The target is a Clan AA aspartic protease from Thermoprotei, and the sequence shown may be one domain of it.

Target sequence: MKYKYDENIKPPMPKIVAKIWTPKMGDFELELMVDTGFSGEVLIPYHLYDELKLTLLEVPDKYFGILPVGIPIILHTAITEVSIGELKFKVHVHSHPLISKRLAGRKLLNQLKILLNGPKKELEIL

Starting binder, a 66-residue minibinder: NNSDEEEKERERQASLKILRKLIARKRREYLRAARDGENSAMPYAIWQAAKILYEGVKHGAKLIII

This is the structural model for those sequences.
């Protein structure tokens, strides 16, 4: 599977296309930026998390986040299925009103063999 | 199983280490700002919140780096 970088970001940023199963819409397709600095699996903005009714899939376990400037937050966390092509994963999806990014993090990325082809601005899942 | 429990304990200890470093850093930022007559409210608030998160992680909460 191959995915083009997001060239609207400078420098261009590697991304994947994934489907998240949601109560409101079933499979919902979105782009996730590949971010090895994010230690979780999936992170999305709260307006999207709320609109898709992921609040119905929330778990009782407590998750805290540390934002880039050290600001601590309490994370909303749901468990659902994510598909990347034919690959399927049960993942934690985190969110908070201060979150503006859509990220795929190390707990998901470490389950994949990923080639970053910088000259072609392509990410390949092997 | 035993390897899952060991992994959870390693994650908890790594998270506590991250929070100890954050606590120490924000305490120093607060003390410097307070000494220099600068606004110290934000580093104070982060320092206190990080202590609360530390206790939460000791009791099973998970820490995510964003």
């Amino acid at each position: 599977m191959k995915y083009k970088y997001d060239e609207n970001i400078k420098p261009p940023m590697p991304k994947i296309v994934a489907k998240i199963w949601t109560p409101k819409m079933g499979d919902f397709e979105l782009e996730l930026m590949v971010d090895t600095g994010f230690s979780g699996e999936v992170l999305i903005p709260y307006h999207l998390y709320d609109e898709l009714k992921l609040t119905l899939l929330e778990v009782p376990d407590k998750y805290f986040g540390i934002l880039p400037v050290g600001i601590p937050i309490i994370l909303h966390t749901a468990i659902t299925e994510v598909s990347i092509g034919e690959l399927k994963f049960k993942v934690h999806v985190h969110s908070h009103p201060l979150i503006s990014k859509r990220l795929a993090g190390r707990k998901l990325l470490n389950q994949l063999k990923i080639l970053l082809n910088g000259p072609k601005k392509e990410l390949e899942i092997l | 199983n035993n390897s899952d429990e060991e992994e959870k304990e390693r994650e908890r200890q790594a998270s506590l280490k991250i929070l100890r470093k954050l606590i120490a850093r924000k305490r120093r930022e607060y003390l410097r700002a307070a000494r220099d007559g600068e606004n110290s409210a934000m580093p104070y608030a982060i320092w206190q919140a990080a202590k609360i998160l530390y206790e939460g992680v000791k009791h099973g909460a998970k820490l995510i780096i964003i």

Every structure and every binding effect described here is computed by a model; none is measured.

## Candidate 1: positions 64, 65 and 66

If the candidate with I to P at position 64, I to H at position 65 and I to V at position 66 is tested, it is predicted to come out behind the best design so far, here the starting design. Binder I64, in the edge strand, packs on target F38, G40, Y63, L75 and H94 and shares backbone hydrogen bonds with F64 and I66. P64 keeps only Y63 and the bond with F64. H65 retains one backbone bond to S39, while V66 shifts to F38, G40, Y63 and H94 as the whole pose moves. Proline's restricted backbone probably suits this strand pairing poorly. The starting design stays in place.

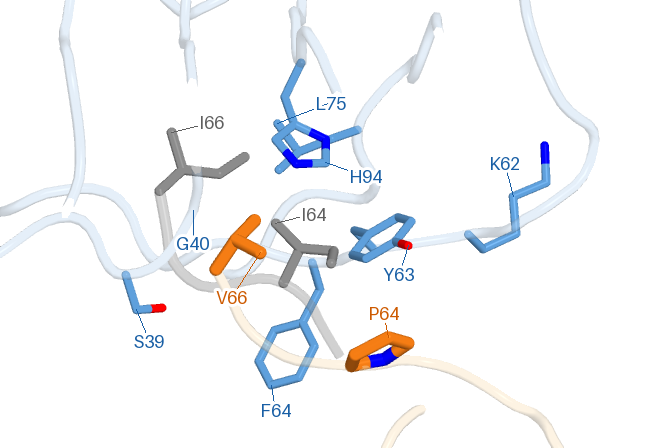
The mutations I66V and I64P, with the old binder laid onto the new pose, near target residues S39, G40, K62, Y63, F64, L75 and H94; old side chains are gray, new ones orange and the target's residues blue. Dashes in these pictures mark polar contacts in a single prediction; the discussion ignores those that don't recur across predictions.

## Candidate 2: positions 19, 53 and 61

It is the variant with L to R at position 19, L to E at position 53 and A to L at position 61 whose binding is modelled here, and that binding is predicted to be far weaker than that of the best design so far. In helix 2, binder L53 packs on target F64 and P72; A61, in the loop before the strand, sits against K62 and F64, and L19 in helix 1 only grazes I66. The model settles on no reliable placement for the variant, so its new contacts are unknown. A likely problem is the charge of E53 facing nonpolar F64 and P72. The mutations are dropped.

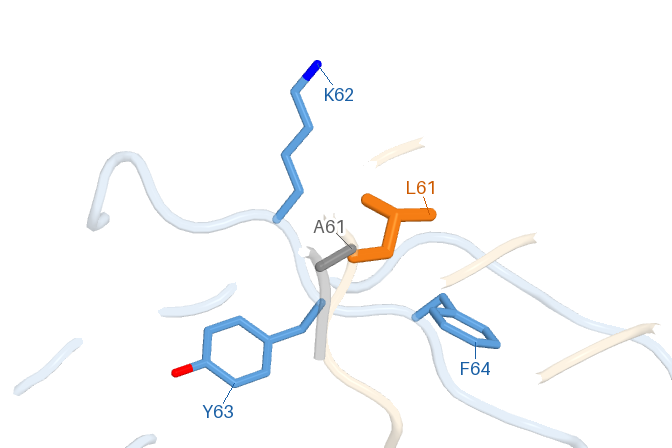
The mutation A61L near target residues K62, Y63 and F64.

## Candidate 3: positions 11, 46 and 61

As far as predicted binding goes, E to K at position 11, I to L at position 46 and A to V at position 61 are together detrimental. Binder E11, in helix 1, forms a salt bridge with target K107. I46 in helix 2 packs on G70 and P72, and A61 on K62 and F64. No dependable pose emerges for the variant, but K11 would bring a positive charge toward the positive K107, which plausibly costs binding. The starting design remains the best design so far.

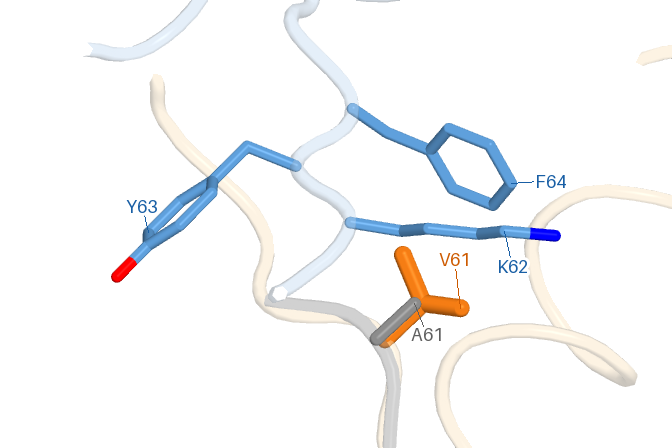
The mutation A61V near target residues K62, Y63 and F64.

## Candidate 4: positions 11, 22 and 26

If the candidate with E to L at position 11, L to H at position 22 and K to S at position 26 is tested, it is expected to come out behind the best design so far. All three positions lie in helix 1. Binder E11 holds its salt bridge with target K107, L22 lies loosely near I66 and G70, and K26 comes close to V69. The variant's pose is too uncertain to read. Uncharged L11 cannot replace the salt bridge, which may account for part of the loss. Nothing is carried forward.

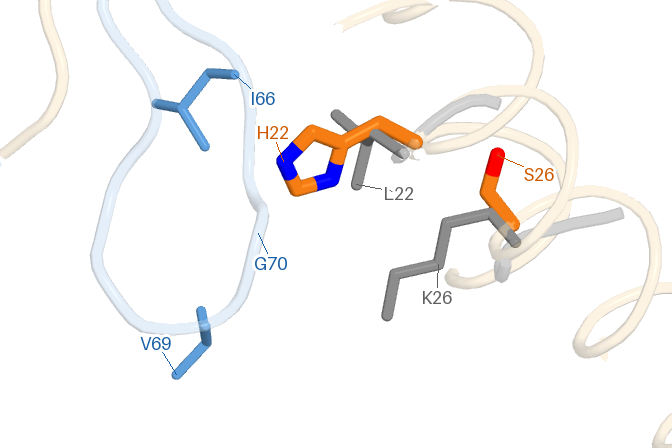
The mutations L22H and K26S near target residues I66, V69 and G70.

## Candidate 5: positions 22, 25 and 26

It is the variant with L to V at position 22, R to T at position 25 and K to I at position 26 whose binding is assessed here, and that binding is predicted to be weaker than that of the best design so far. Binder L22 and K26 make only slight contact with the target, near I66 and G70 and near V69 respectively, and R25 has no lasting contact. With no trustworthy pose for the variant, the contacts leave the cause open; the shorter V22 may simply reach less far. The starting design is kept.

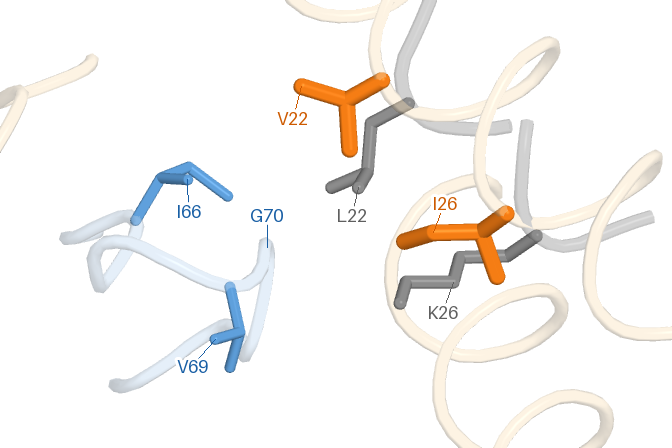
The mutations L22V and K26I near target residues I66, V69 and G70.

## Candidate 6: positions 49, 63 and 65

As far as predicted binding goes, A to T at position 49, L to I at position 63 and I to A at position 65 are together strongly detrimental. Binder A49, in helix 2, packs on target P72. In the strand, L63 packs on F64 and I66, while I65 packs on S39 and I66 and forms backbone hydrogen bonds with S39. The variant's contacts cannot be read with confidence. A65 is much smaller than isoleucine, so lost packing is one plausible cause. The best design so far is unchanged.

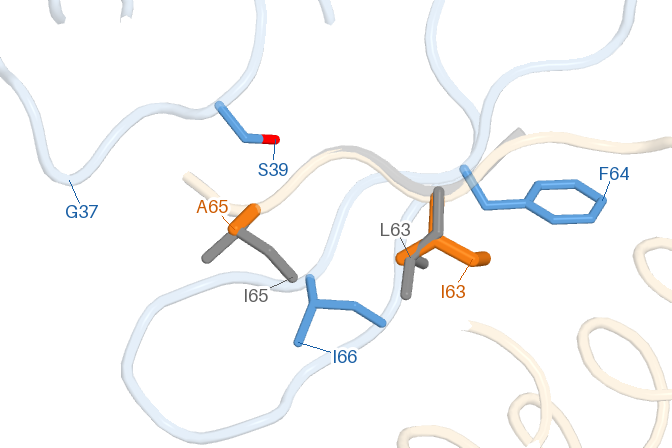
The mutations I65A and L63I near target residues G37, S39, F64 and I66.

## Candidate 7: positions 11, 50 and 62

If the candidate with E to Q at position 11, A to K at position 50 and K to A at position 62 is tested, it is predicted to come out far behind the best design so far. Binder E11 has its salt bridge with target K107, and A50 lies at the fringe of P72. Strand residue K62 pairs through its backbone with target K62 and F64 and packs on Y63. The variant has no well-defined pose. Q11 is polar but uncharged, so loss of the salt bridge is a reasonable suspicion. The three mutations are set aside.

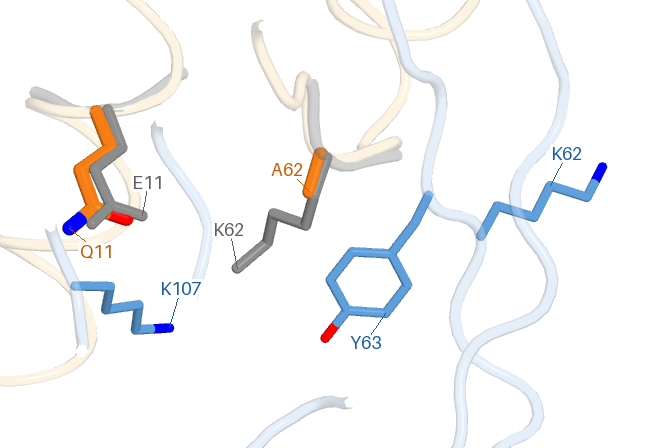
The mutations K62A and E11Q near target residues K62, Y63 and K107.

## Candidate 8: positions 45, 53, 64 and 65

It is the variant with A to E at position 45, L to M at position 53, I to V at position 64 and I to L at position 65 whose binding is modelled here, and that binding is predicted to be stronger than that of the best design so far. M53 still packs on target F64 and P72. V64 gives up G40 and Y63 but keeps F38, L75, H94 and its backbone bonds with F64 and I66. L65 keeps its contacts with S39 and I66, and E45, like A45, has no steady one. The contacts do not explain the gain, though they show that these nonpolar swaps preserve most of the interface. All four mutations are carried forward.

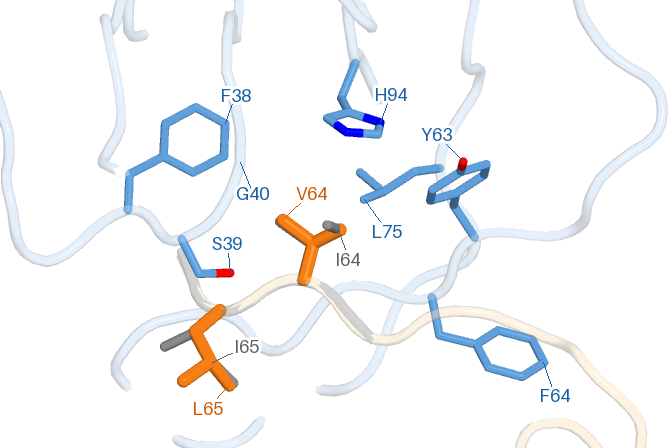
The mutations I64V and I65L near target residues F38, S39, G40, Y63, F64, L75 and H94.

## Candidate 9: positions 19, 22, 56 and 66

As far as predicted binding goes, L to M at position 19, L to F at position 22, G to I at position 56 and I to Q at position 66 are together strongly detrimental. Binder I66, at the chain's end, packs on target F38, L43, L67, L75 and I99 and pairs through its backbone with target I66. The other three positions have only marginal contact, L19 and L22 near I66 and G56 near F64. The variant's pose is unreliable, but polar Q66 probably fits those nonpolar neighbors badly. The previous best is retained.

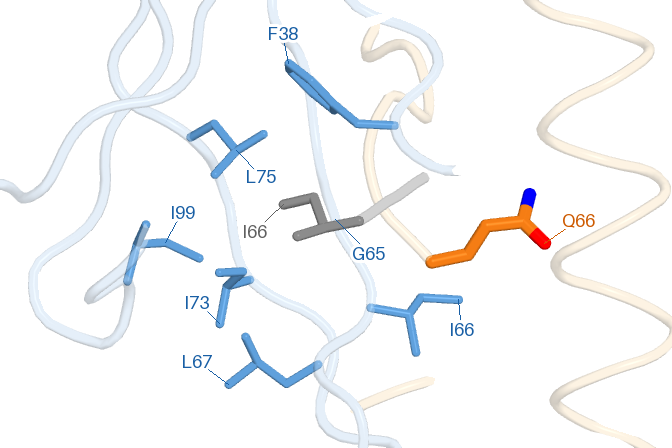
The mutation I66Q near target residues F38, G65, I66, L67, I73, L75 and I99.

## Candidate 10: positions 31, 36 and 52

If the candidate with L to E at position 31, D to N at position 36 and I to D at position 52 is tested, it is expected to come out ahead of the best design so far. None of these helix positions has a steady target contact before or after, so any effect on binding is indirect. Elsewhere, binder L22 now packs on target I66 and G70 and K26 on G70, while binder L65 loses I66 and binder I66 loses L75. This mixed exchange does not explain the gain. The three mutations join the best design so far.

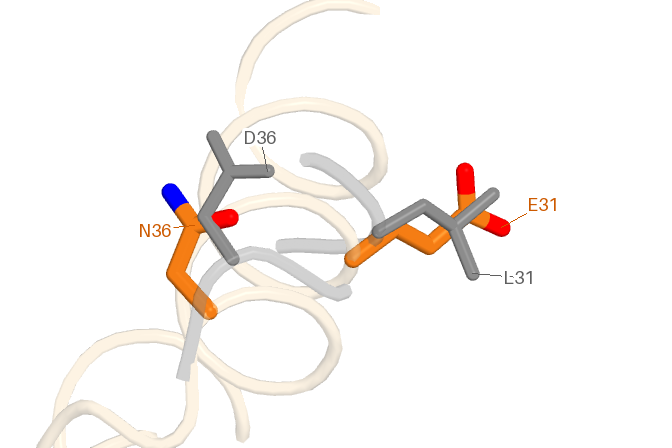
The mutations L31E and D36N, with no target residue close enough to be drawn.

## Candidate 11: positions 46, 61, 63 and 65

It is the variant with I to V at position 46, A to D at position 61, L to F at position 63 and L to V at position 65 whose binding is assessed here, and that binding is predicted to be weaker than that of the best design so far. V46 trades target P72 for I71. D61 still packs on K62 and F64, and F63 on F64 and I66. V65 keeps its backbone bonds with S39 but loses side-chain packing there, perhaps because valine is shorter. Binder V64 also loses L75 and H94, although A49 gains P72 and M53 gains I66. The mutations are not kept.

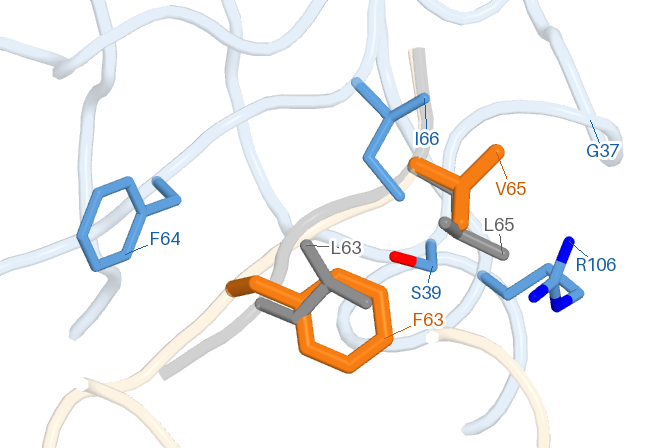
The mutations L65V and L63F near target residues G37, S39, F64, I66 and R106.

## Candidate 12: positions 25, 57 and 62

As far as predicted binding goes, R to I at position 25, V to N at position 57 and K to D at position 62 are together strongly detrimental. Binder R25 skirts target V69 and G70, and V57 lies at the edge of F64. Binder K62 has the firmest role, with backbone bonds to target K62 and F64 and packing on Y63. The variant yields no clear pose, and the old contacts do not reveal which mutation does the harm. The best design so far stands.

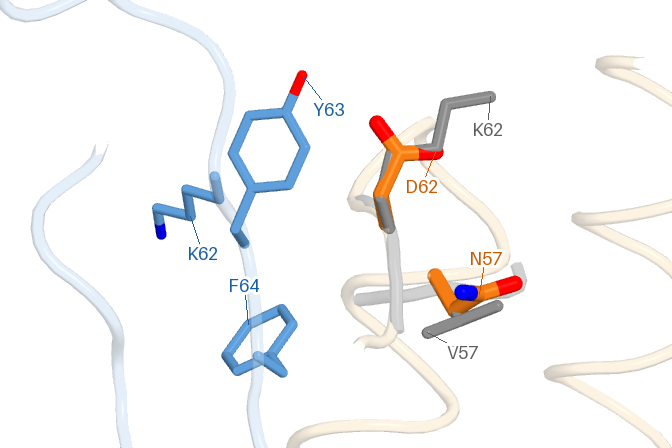
The mutations K62D and V57N near target residues K62, Y63 and F64.

## Candidate 13: positions 22, 64 and 66

If the candidate with L to A at position 22, V to P at position 64 and I to V at position 66 is tested, it is predicted to come out far behind the best design so far. Binder L22 packs on target I66 and G70. V64 packs on F38, L75 and H94 and pairs through its backbone with F64 and I66, while binder I66 packs on F38, L43 and L67. The new arrangement is uncertain. Proline again threatens the strand's backbone pairing, a likely contributor. None of the mutations is adopted.

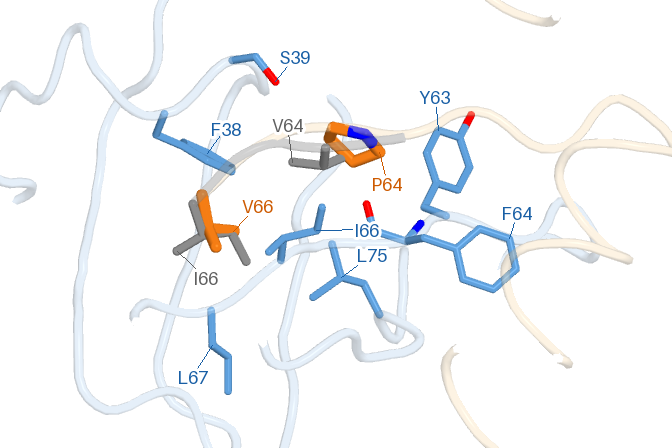
The mutations I66V and V64P near target residues F38, S39, Y63, F64, I66, L67 and L75.

## Candidate 14: positions 25, 53 and 66

It is the variant with R to K at position 25, M to S at position 53 and I to S at position 66 whose binding is modelled here, and that binding is predicted to be far weaker than that of the best design so far. Binder M53 packs on target F64 and P72, and binder I66 on F38, L43 and L67; R25 is peripheral, near V69 and G70. The variant cannot be placed confidently. Small, polar serines probably fill these nonpolar sites poorly. The earlier design is retained.

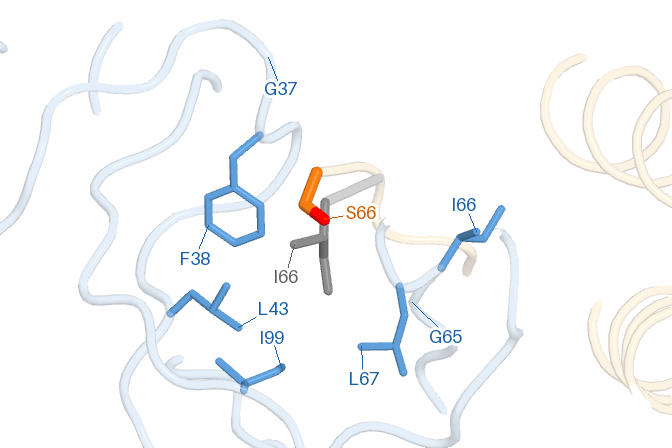
The mutation I66S near target residues G37, F38, L43, G65, I66, L67 and I99.

## Candidate 15: positions 61, 62 and 66

As far as predicted binding goes, A to Q at position 61, K to F at position 62 and I to V at position 66 are together strongly detrimental. Q61 still packs on target K62 and F64. F62 keeps its backbone bonds and Y63, and adds D61. V66 keeps its backbone bond and L67 but loses F38 and L43, plausibly because it is smaller. In helix 1, L22 loses I66 and G70, and K26 loses a side-chain hydrogen bond to the backbone of V69. The best design so far does not change.

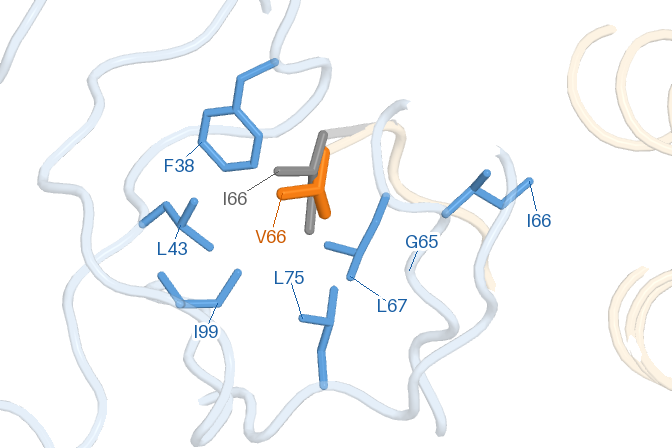
The mutation I66V near target residues F38, L43, G65, I66, L67, L75 and I99.

## Candidate 16: positions 2, 8 and 19

If the candidate with N to D at position 2, K to E at position 8 and L to I at position 19 is tested, it is expected to come out ahead of the best design so far. These helix 1 positions have little to do with the target directly: D2 and E8 have no steady contact, and I19 gives up L19's slight touch on I66. In helix 2, A49 gains packing on P72 and M53 on I66. Why these distant mutations would bring that about is not clear from the contacts. All three are carried forward.

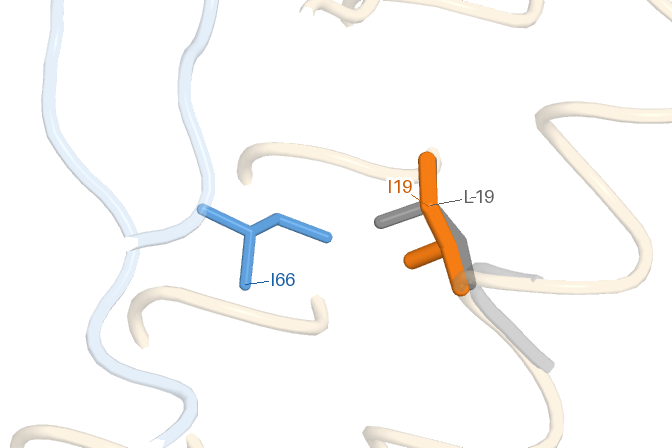
The mutation L19I near target residue I66.

## Candidate 17: positions 49, 56 and 62

It is the variant with A to F at position 49, G to F at position 56 and K to F at position 62 whose binding is assessed here, and that binding is predicted to be far weaker than that of the best design so far. Binder A49 packs on target P72, G56 lies beside F64, and K62 pairs through its backbone with target K62 and F64. The variant's pose is not dependable. Large aromatic rings replacing alanine and glycine may crowd the helix 2 face. The mutations are rejected.

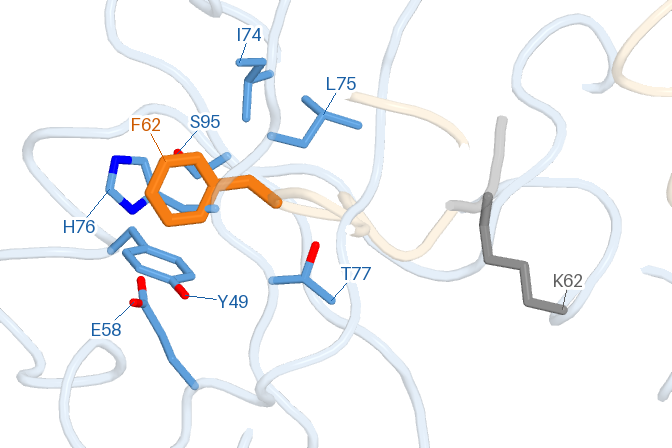
The mutation K62F, with the variant laid onto the earlier design's pose, near target residues Y49, E58, I74, L75, H76, T77 and S95.

## Candidate 18: positions 11, 49, 62 and 64

As far as predicted binding goes, E to Y at position 11, A to E at position 49, K to A at position 62 and V to L at position 64 are together strongly detrimental. They touch the salt bridge from binder E11 to target K107, the packing of A49 on P72, and the strand pairing of K62 and V64, where V64 also packs on F38, L75 and H94. No firm pose shows what replaces these contacts. Uncharged Y11 cannot preserve the salt bridge, one probable cost. The best design so far is kept.

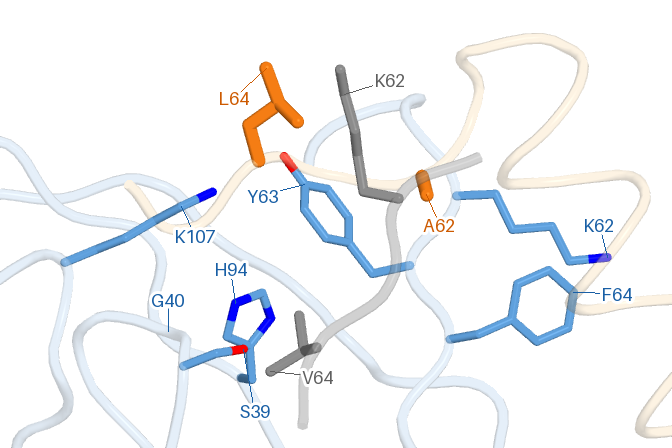
The mutations V64L and K62A, with the variant laid onto the earlier design's pose, near target residues S39, G40, K62, Y63, F64, H94 and K107.

## Candidate 19: positions 22, 53 and 66

If the candidate with L to F at position 22, M to V at position 53 and I to V at position 66 is tested, it is predicted to come out far behind the best design so far. F22 keeps target I66 and G70 and adds P72, but V53 loses I66. V66 retains its backbone bond and packs on I66 and L67, yet loses F38, L43, L75 and I99. K26 also loses its side-chain bond to the backbone of V69. The smaller side chain at position 66 plausibly weakens the packing. The mutations are not carried forward.

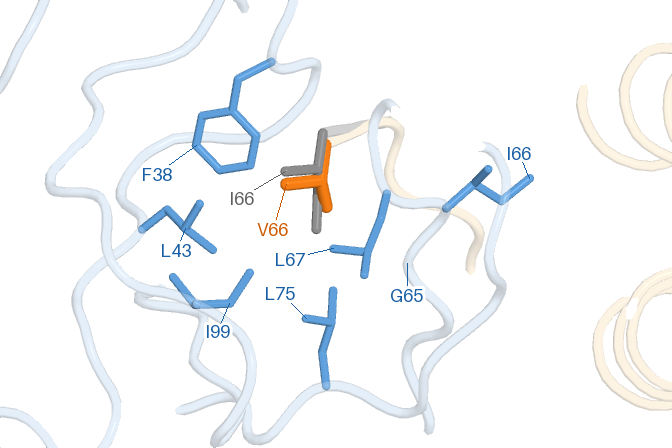
The mutation I66V near target residues F38, L43, G65, I66, L67, L75 and I99.

## What this target wants from a binder

The overall best is candidate 16, which combines its own mutations with those of candidates 8 and 10. Its binding is predicted to be far stronger than that of the starting design.

Final binder: NDSDEEEEERERQASLKIIRKLIARKRREYERAARNGENSAMPYEIWQAAKDMYEGVKHGAKLVLI

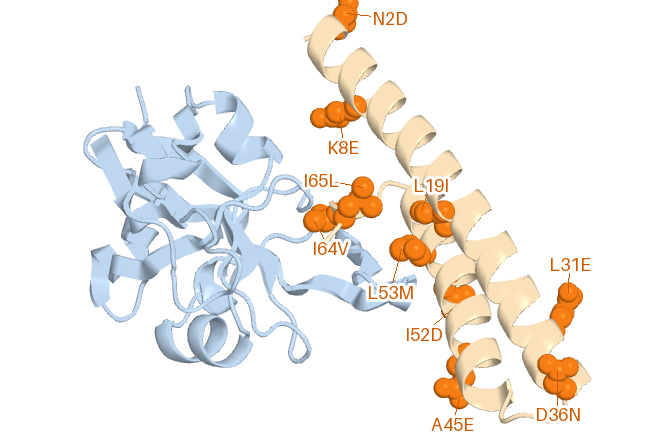
The whole final complex, with the target in pale blue, the binder in pale orange and the side chains that differ from the start as orange spheres.

The predictions favor a strand at binder positions 62 to 65 that pairs with the target's backbone around S39, K62, F64 and I66. Valine at 64 and leucine at 65 keep that pairing; proline at 64 is best avoided. Position 66 favors isoleucine, set among F38, L43, L75 and I99. Valine, glutamine and serine there all appear in weaker candidates, though always with other mutations.

On the helices, the predictions favor a negative charge at 11 to meet K107, leucine at 22 against I66 and G70, and lysine at 26, whose side chain bonds to the backbone of V69. They also favor small alanine at 49 beside P72 and methionine at 53 against F64, I66 and P72, with polar or charged replacements at 53 best avoided. Alanine at 61 and lysine at 62 are the safer choices, but the contacts do not say why: some replacements keep the same contacts and still come in weaker groups.

Away from the interface, the favored groups put acidic residues at 2, 8, 31, 45 and 52 and asparagine at 36. Since every candidate combines several mutations, each of these preferences is a lead to test singly, not a settled rule.